# Designing a nanobody against a Calditrichota histidine phosphatase family protein

The target is a histidine phosphatase family protein from Calditrichota, and the binder is a nanobody; residues are numbered sequentially along each chain.

Target sequence: MPNPLKELFLKRYLNLRLKLIRHGERAYNFADELKKVKNILVLLPVGHEYEEATQDFLKQLGAIFPQGRVSTFVKSTLRKSDLNWMGVPNDTYLKVIQDGQIDLVIDLNQPQDRIVSYLVALSGAPLRLNLAEGEWDDNYNLHFRLPAGASPKQQLAHIGRQLQRLVSA

Starting nanobody: DVQLVESGGGLVQPGGSLRLSCAASESDLGYDMMAWYRQGPGEQRELVAVILSNGTSNYADSVKGRFTISRDNAKNMVYLLMSNLRPEDTAVYYCNRGFGNPWGQGTQVTVSS

The predicted pose of the binder on its target:
């Protein structure tokens, strides 16, 4: 477990950085902002139970955002040497995400993950979507609810339908 | 699991160039964030370059300006073009796609006069 003082520092640091992004969020019409999306980052869950559902979801995103480019990331890509002293990704990984001009970050992790939520907060993405309530809720500005008792396939299909409705509104 | 196969390594003089290739069997890399790592003798594996599916890339400071990561999604390939090679670039080079896939065998790059 991370040192509690490091966690407090990390949360304060992220909250400060997010204030710069949040400056414009009160004026967002999220349907209008979603129509502008070109670069999408999907933060994949760790685990094989979601693999088929994830592939279907990625294809659905291509249909929803036909001009969009989808990139994926899963934290198991990171090695210990890829983390800094706070236990979060080092600047080489973070900067490629920041330079990627990401418009929408979709976090598919349940429960929220410390490393993934750090990347969400510092991605620079104006639209940041999560599926699970948790400690890092302040890092997101789009919150989708999942159907009760739904399988992974049903969950991700539901998210795709909700995104389609917003883009089409 | 996806097996990644690295190739293109070899023995080269200082100042030389090599292009490494990374191929995936039976899987589409088109969405994945891809990276090259290297491991020198007695060293830990270190990140060299990272590329998003949209082409955005970044590099470790030690290789900036000399190495170029690229991808060809139609061919399901990722490349690392290494220029102006130095003896300290001597290492086994590995590519990585995520999902915690096992490392491949890598490809040896040896820079020696």

The structures and the binding outcomes below are all computed, so treat them as a prediction model's reasonable guesses, not as measurements.

## CDR2 along the target's helix and strand

The first change is T56M, threonine to methionine in CDR2. Against the target, the T56M variant is predicted to perform worse than the current lead, which is still the starting nanobody. The binder's T56 rests against V96, D99 and G100 on a target helix, and M56 is modelled touching the same three residues. The contacts therefore don't explain the drop. One possible reason is that the longer, more flexible side chain fits this spot less comfortably. The lead stays as it was.

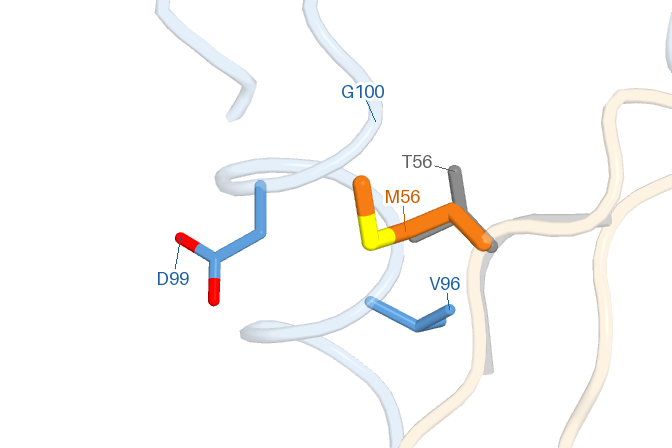
T56M in close-up, with the old side chain in gray, the new one in orange and target residues V96, D99 and G100 in blue. The close-ups each come from a single predicted structure, whose polar contacts are dashed; the discussion ignores those that don't recur across predictions.

The same position next takes a long, charged side chain: T56K. Versus the current lead, the T56K variant is probably the weaker binder. Of the three helix residues T56 touches, K56 keeps only G100. Elsewhere, a hydrogen bond from the backbone of the binder's own G100, in CDR3, to the target's S76 also disappears. As with methionine, a longer side chain seems a poor replacement for compact threonine. T56 is kept.

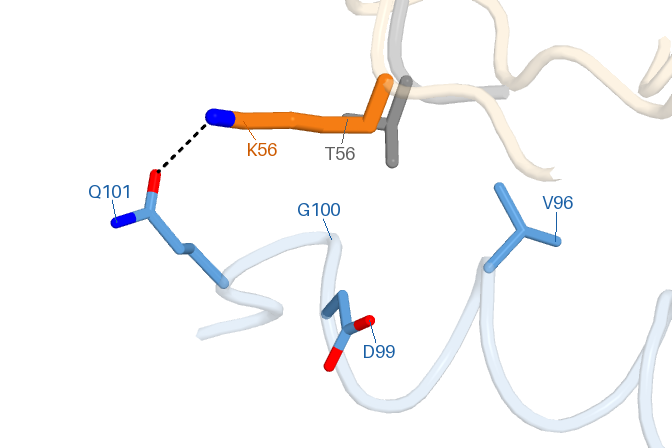
T56K in close-up, beside target residues V96, D99, G100 and Q101.

S53D moves to another CDR2 residue, swapping serine for aspartate. Put simply, S53D is predicted to make this binder stick to the target far less tightly. S53 lies along a target strand, where its side chain hydrogen-bonds to S71 and to the backbone of V70, while its own backbone also bonds to S71. With D53, the model can't settle on a reliable placement, so there are no new contacts to compare. Aspartate is still small, so its negative charge is the likelier problem, though that is only an inference. The serine remains.

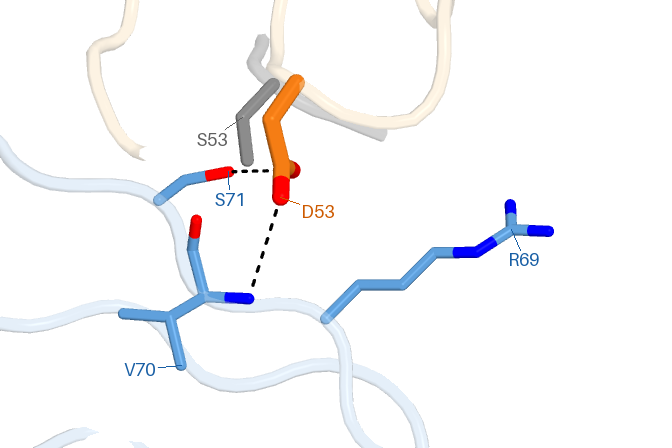
S53D in close-up, beside target residues R69, V70 and S71.

S53P tries proline at the same place. Against the target, the S53P variant is predicted to perform on par with the current lead. The serine side chain's hydrogen bonds go, but P53 packs against R69 and S71, and its backbone bonds to R69. Two backbone hydrogen bonds elsewhere are lost: one between M33 and the target's T72, and one from the binder's G100 to S76. The new packing may offset what is lost. With no predicted gain, the lead is unchanged.

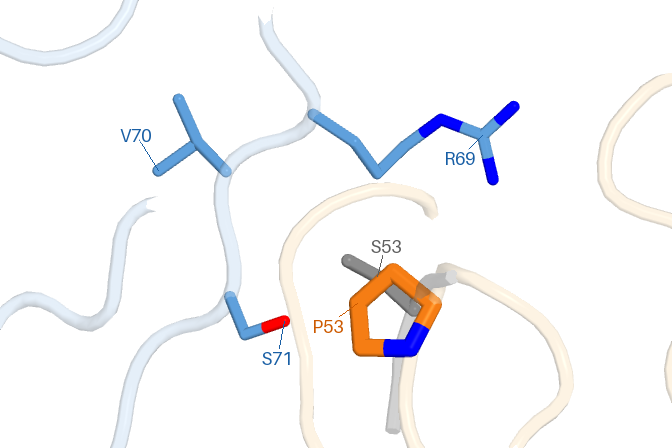
S53P in close-up, beside target residues R69, V70 and S71.

V50M enlarges a hydrophobic residue in CDR2. Versus the current lead, the V50M variant is probably the weaker binder. V50 packs against Y93 and V96 on the target helix, and M50 is modelled against the same pair. Nothing in the contacts accounts for the result; the extra length of methionine may simply be hard to accommodate. The design keeps its valine.

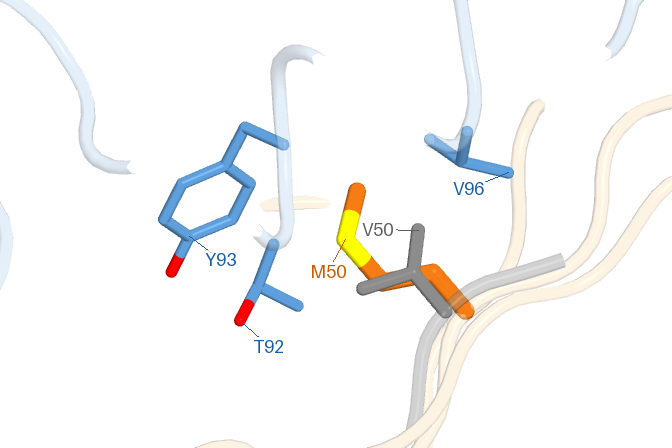
V50M in close-up, beside target residues T92, Y93 and V96.

N54R replaces a CDR2 asparagine with arginine. Put simply, N54R is predicted to make this binder stick to the target far less tightly. The N54 side chain hydrogen-bonds to N39 and to the backbone of the target's G100, and packs on R69. R54 keeps all of that and adds packing on N39 and G100, while the binder's L52 loses its contact with V96. Judged by contacts alone, this should look respectable. A plausible cost is placing a second positive charge beside the target's R69. Arginine is not carried forward.

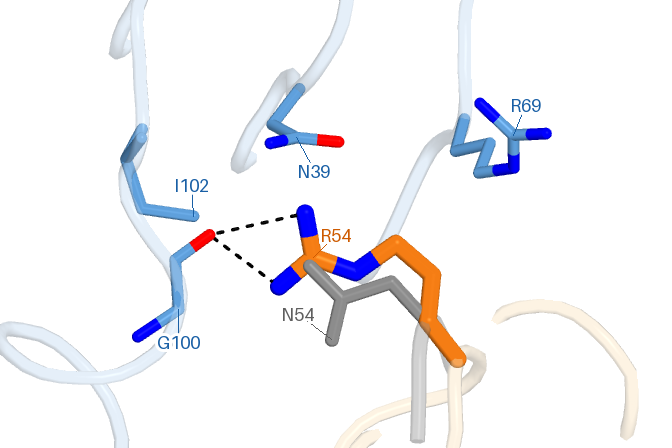
N54R in close-up, beside target residues N39, R69, G100 and I102.

## CDR3 and CDR1 around the target's strand

F99Y moves to CDR3 and adds a hydroxyl group to an aromatic ring. Against the target, the F99Y variant is predicted to perform better than the current lead. F99 touches only L44, whereas Y99 packs against L44, E49, Y50 and V74 and hydrogen-bonds to T72. Its neighbors join in: R97 packs on and hydrogen-bonds to Y50, and the backbone of G98 bonds to T77. Tyrosine probably suits this partly polar surface because it can pack and hydrogen-bond at once. Y99 is carried forward in the new lead.

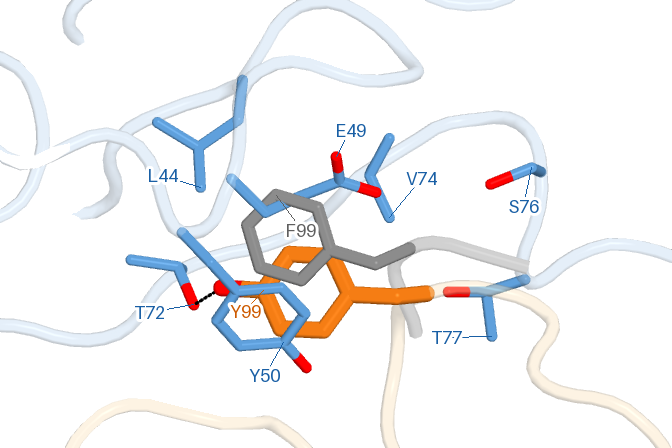
F99Y in close-up, beside target residues L44, E49, Y50, T72, V74, S76 and T77.

M33L, in CDR1, exchanges one hydrophobic side chain for another. Versus the current lead, the M33L variant is probably the stronger binder. M33 packs against F73, Y93 and I97; L33 keeps F73 and Y93 but gives up I97. Meanwhile V2, near the start of the nanobody, picks up a contact with Y50. The direct contacts don't clearly explain the gain, though leucine's more compact shape may sit better here. L33 joins Y99 in the lead.

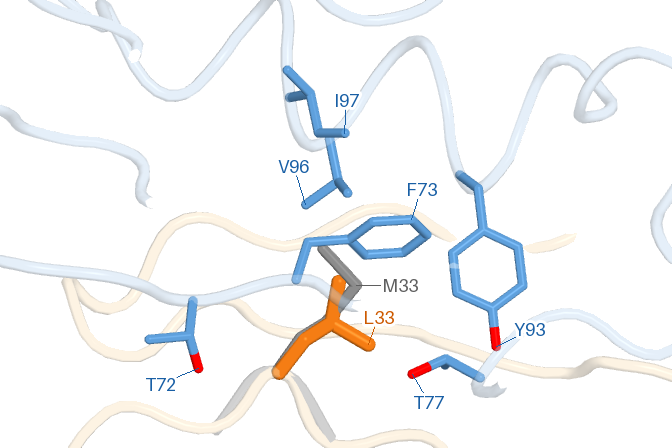
M33L in close-up, beside target residues T72, F73, T77, Y93, V96 and I97.

## CDR2 and CDR1 on either side

N58L puts a hydrophobic side chain at a polar CDR2 position. Put simply, N58L is predicted to make this binder stick to the target far less tightly. The N58 side chain hydrogen-bonds to the backbone of T92 and packs on V96. L58 packs on T92, K95 and V96 but cannot make that hydrogen bond. Two framework and CDR1 contacts also go: Y31 with T72, and Y37 with D82. The likely lesson is that extra packing doesn't pay for the missing polar partner. Asparagine stays.

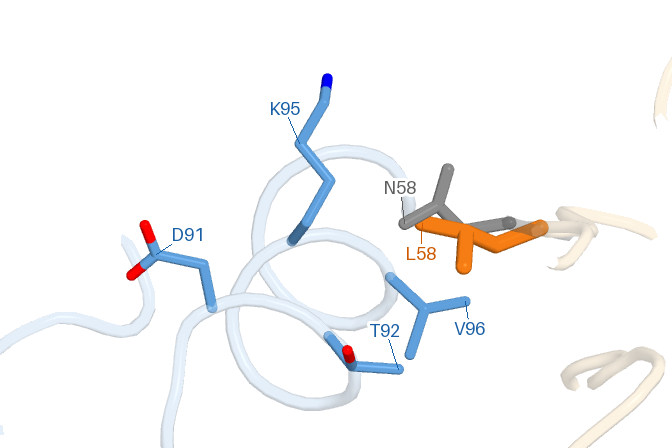
N58L in close-up, beside target residues D91, T92, K95 and V96.

Y31G strips a CDR1 tyrosine down to glycine. Against the target, the Y31G variant is predicted to perform worse than the current lead. Y31 packs on the target's L58, V70 and T72, and its backbone hydrogen-bonds to T72. G31 keeps a backbone-to-backbone bond with T72 but loses all the packing. Elsewhere D32 gains a hydrogen bond to T72 and the backbone of Y99 gains one to S76, while R97 loses its contacts with Y50 and Y99 its bond to T72. Losing a large aromatic side chain is probably the main cost. Y31 is retained.

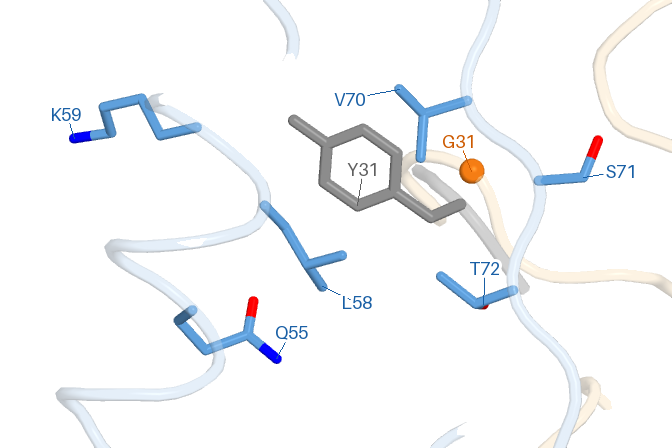
Y31G in close-up, beside target residues Q55, L58, K59, V70, S71 and T72.

S53A returns to the serine beside the strand and removes its hydroxyl. Versus the current lead, the S53A variant is probably an equally good binder. The side chain's hydrogen bonds to S71 and the backbone of V70 are gone, but the backbone of A53 now bonds to R69 and S71, and its side chain packs on S71. D32 also gains a bond to T72, and the backbone of N54 one to S71. These backbone bonds may make up for the missing hydroxyl. The lead keeps serine.

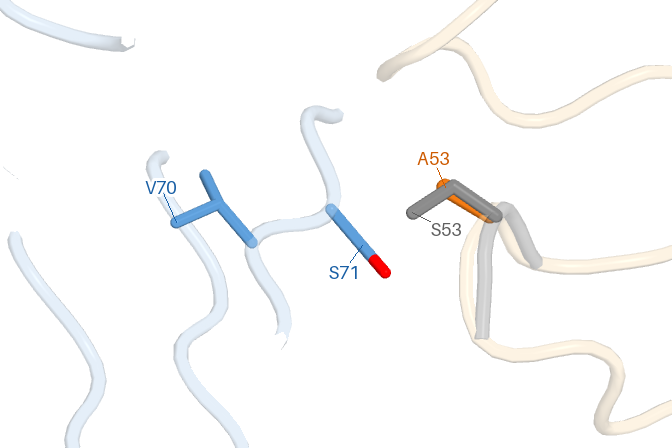
S53A in close-up, beside target residues V70 and S71.

## The CDR3 and CDR1 residues facing the strand

G98P gives a bare CDR3 position a rigid, nonpolar side chain. Put simply, G98P is predicted to make this binder stick to the target more tightly. G98 has only a marginal contact with T77, while P98 packs against T72, F73 and V74. D32 gains a hydrogen bond to T72, L52 reaches S71, and the backbone of S53 bonds to S71. There are losses too: V2 leaves Y50, Y31 no longer packs on T72, and R97 gives up its hydrogen bond to Y50. The new nonpolar surface against the strand is a plausible source of the gain. The lead now carries P98, Y99 and L33.

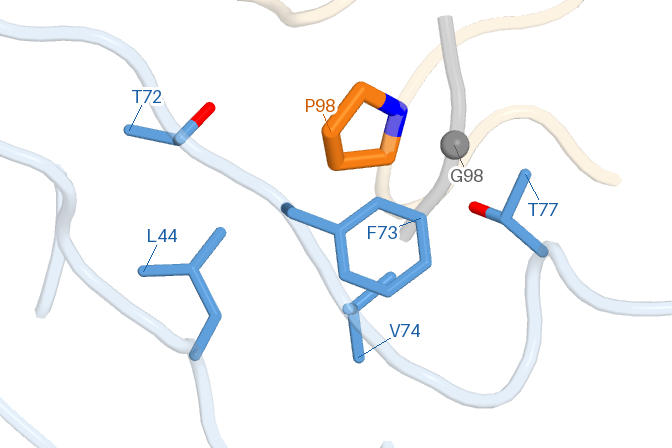
G98P in close-up, with the old binder laid onto the new pose, beside target residues L44, T72, F73, V74 and T77.

L33I reshapes the CDR1 hydrophobic residue without changing its size. Against the target, the L33I variant is predicted to perform on par with the current lead. L33 packs on F73 and Y93; I33 packs on S71, T72 and F73 instead, and both share a backbone hydrogen bond with T72. Contacts between R45 and R79, and between L52 and S71, drop out. This spot seems to tolerate either compact hydrophobic shape. Leucine stays in the lead.

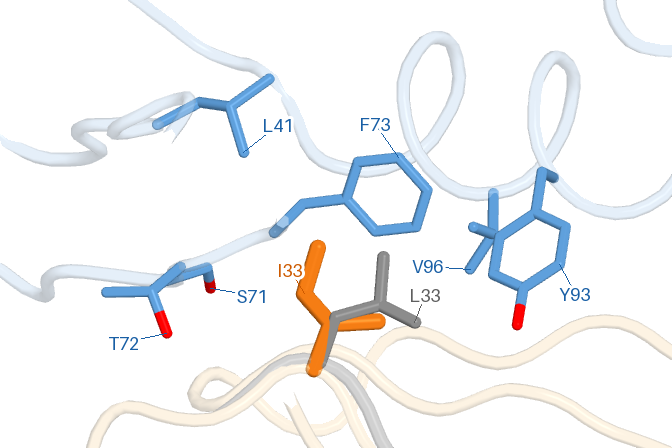
L33I in close-up, beside target residues L41, S71, T72, F73, Y93 and V96.

## The polar residues of CDR2

N54Q lengthens a CDR2 side chain while keeping its amide group. Versus the current lead, the N54Q variant is probably an equally good binder. Q54 still packs on R69 and hydrogen-bonds to the backbone of the target's G100, but it trades the bond to N39 for one to S71. That even exchange fits the level result. N54 remains in place.

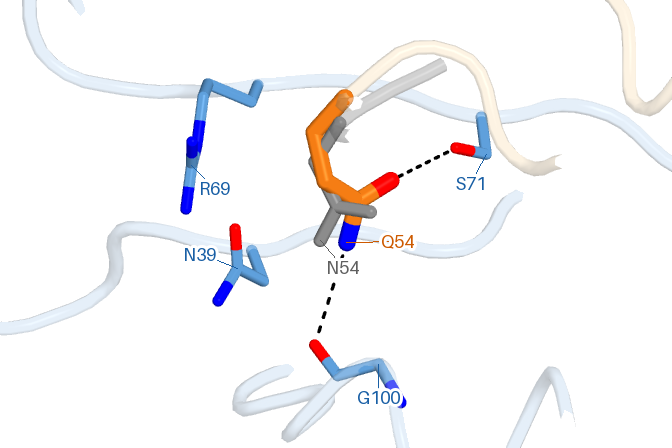
N54Q in close-up, beside target residues N39, R69, S71 and G100.

N58L comes up a second time, now on a lead that also contains P98. Put simply, N58L is predicted to make this binder stick to the target less tightly. The penalty looks smaller than in the earlier background, but the direction is the same. N58 packs on K95 and V96 and its side chain bonds to the backbone of T92; L58 packs on all three residues without that bond. The lost hydrogen bond is again the likeliest reason. Asparagine is kept.

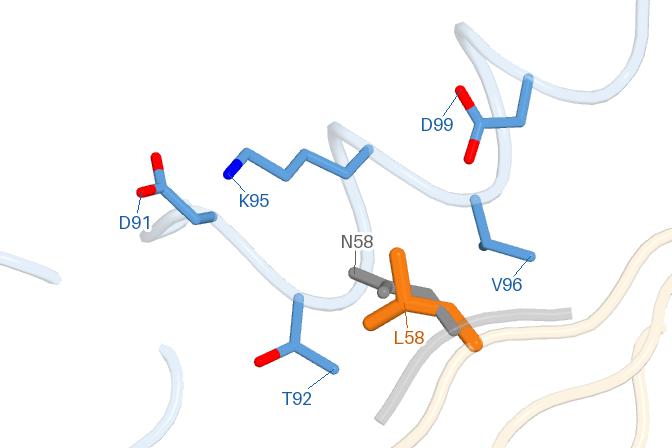
N58L in close-up in the newer lead, beside target residues D91, T92, K95, V96 and D99.

## CDR3 and CDR2, revisited

P98N swaps the CDR3 proline for a polar side chain. Against the target, the P98N variant is predicted to perform worse than the current lead. On paper N98 is busy: its side chain hydrogen-bonds to T72, T77 and the backbones of T72 and V74, and its own backbone bonds to T77. However, it packs only on F73, where P98 packs on T72, F73 and V74. Y31 and R97 regain contacts with T72 and Y50, while L33 loses its backbone bond with T72, R45 its packing on R79, and L52 its contact with S71. Nonpolar packing seems worth more here than added hydrogen bonds. P98 stays.

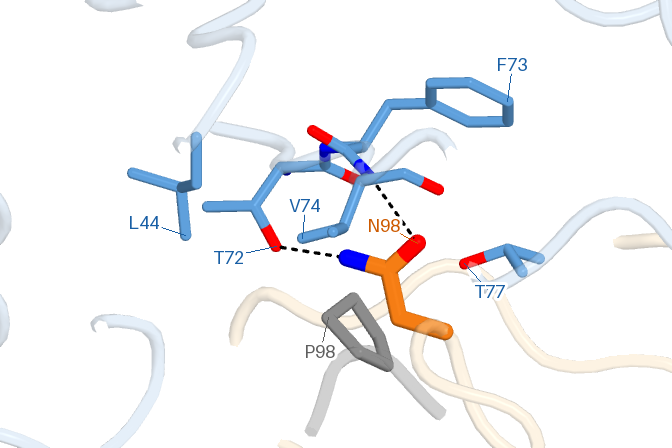
P98N in close-up, beside target residues L44, T72, F73, V74 and T77.

N54L tests a purely hydrophobic side chain at the CDR2 asparagine. Versus the current lead, the N54L variant is probably the weaker binder. L54 packs on N39 and R69, and its backbone bonds to S71, but the side-chain hydrogen bonds to N39 and to the backbone of G100 are lost. Y31 gains packing on S71 and T72, and N96 a bond to R79; R45 moves away from R79, and S53 loses its bond to the backbone of V70. Leucine's inability to hydrogen-bond is a reasonable explanation. The lead doesn't change.

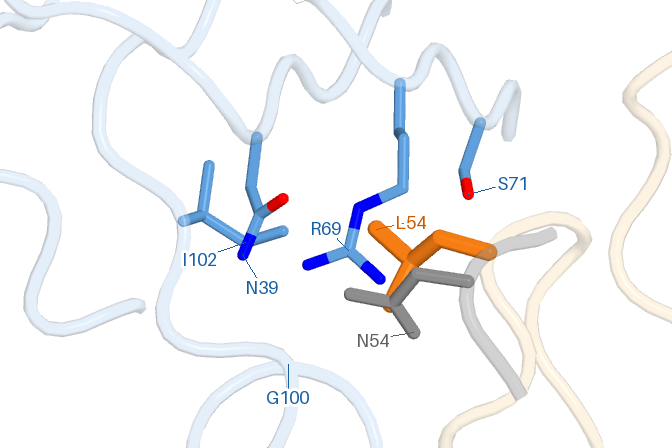
N54L in close-up, beside target residues N39, R69, S71, G100 and I102.

Y99F removes the hydroxyl from the CDR3 tyrosine. Put simply, Y99F is predicted to make this binder stick to the target less tightly. In the current lead, Y99 packs on L44, G47, H48 and E51, and its side chain hydrogen-bonds to the backbone of P45. F99 keeps only L44 and E51. The hydroxyl is the only difference between the two side chains, so its polar contact probably matters. Tyrosine stays.

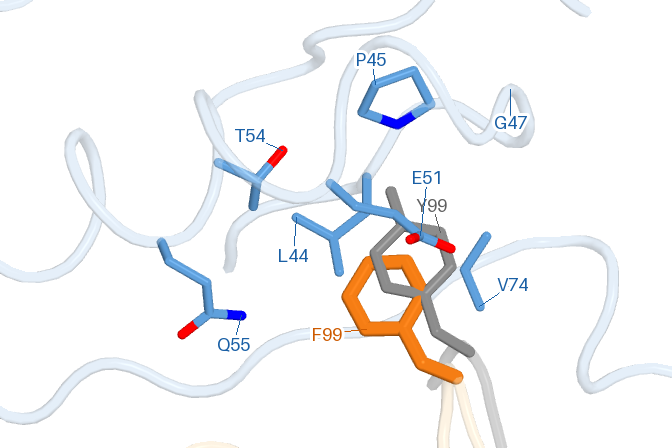
Y99F in close-up, beside target residues L44, P45, G47, E51, T54, Q55 and V74.

The best design overall therefore carries three changes from the start, M33L, G98P and F99Y, and is predicted to bind far better than the starting nanobody.

Final nanobody: DVQLVESGGGLVQPGGSLRLSCAASESDLGYDLMAWYRQGPGEQRELVAVILSNGTSNYADSVKGRFTISRDNAKNMVYLLMSNLRPEDTAVYYCNRPYGNPWGQGTQVTVSS

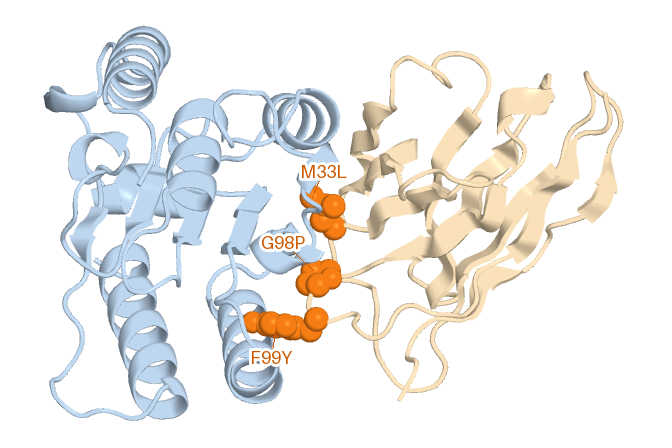
The whole final complex, with the target in pale blue, the binder in pale orange and the side chains that differ from the start, L33, P98 and Y99, as orange spheres.

## What this target wants from a binder

The predictions favor a binder that lays CDR1 and CDR3 along the target strand from R69 to F73 and sets CDR2 between that strand and the helix around T92 to G100.

In CDR3, position 99 wants an aromatic ring with a hydroxyl: tyrosine is favored over phenylalanine in both backgrounds tested. Position 98 wants nonpolar packing against T72, F73 and V74. Proline is favored there over both glycine and asparagine, even though asparagine makes more hydrogen bonds.

In CDR1, position 33 suits a compact hydrophobic residue. Leucine is favored over methionine, and isoleucine does about as well as leucine. Position 31 benefits from tyrosine's bulk against L58 and V70, although glycine is the only alternative tried.

CDR2 needs more restraint. Positions 54 and 58 want side chains that hydrogen-bond: asparagine or glutamine at 54, and asparagine at 58, where leucine falls short twice. Position 53 accepts serine, alanine or proline, but aspartate is best avoided. Positions 50 and 56 seem to prefer the compact valine and threonine already there, since the longer side chains tried all look worse, for reasons the contacts only partly show.

The broader lesson is that counting contacts can mislead. N54R and P98N both gain interactions and still fall behind in the predictions. What the model favors here is matching each spot's character: nonpolar packing against the strand at 98, hydrogen-bonding side chains at 54 and 58, and no added positive charge beside R69.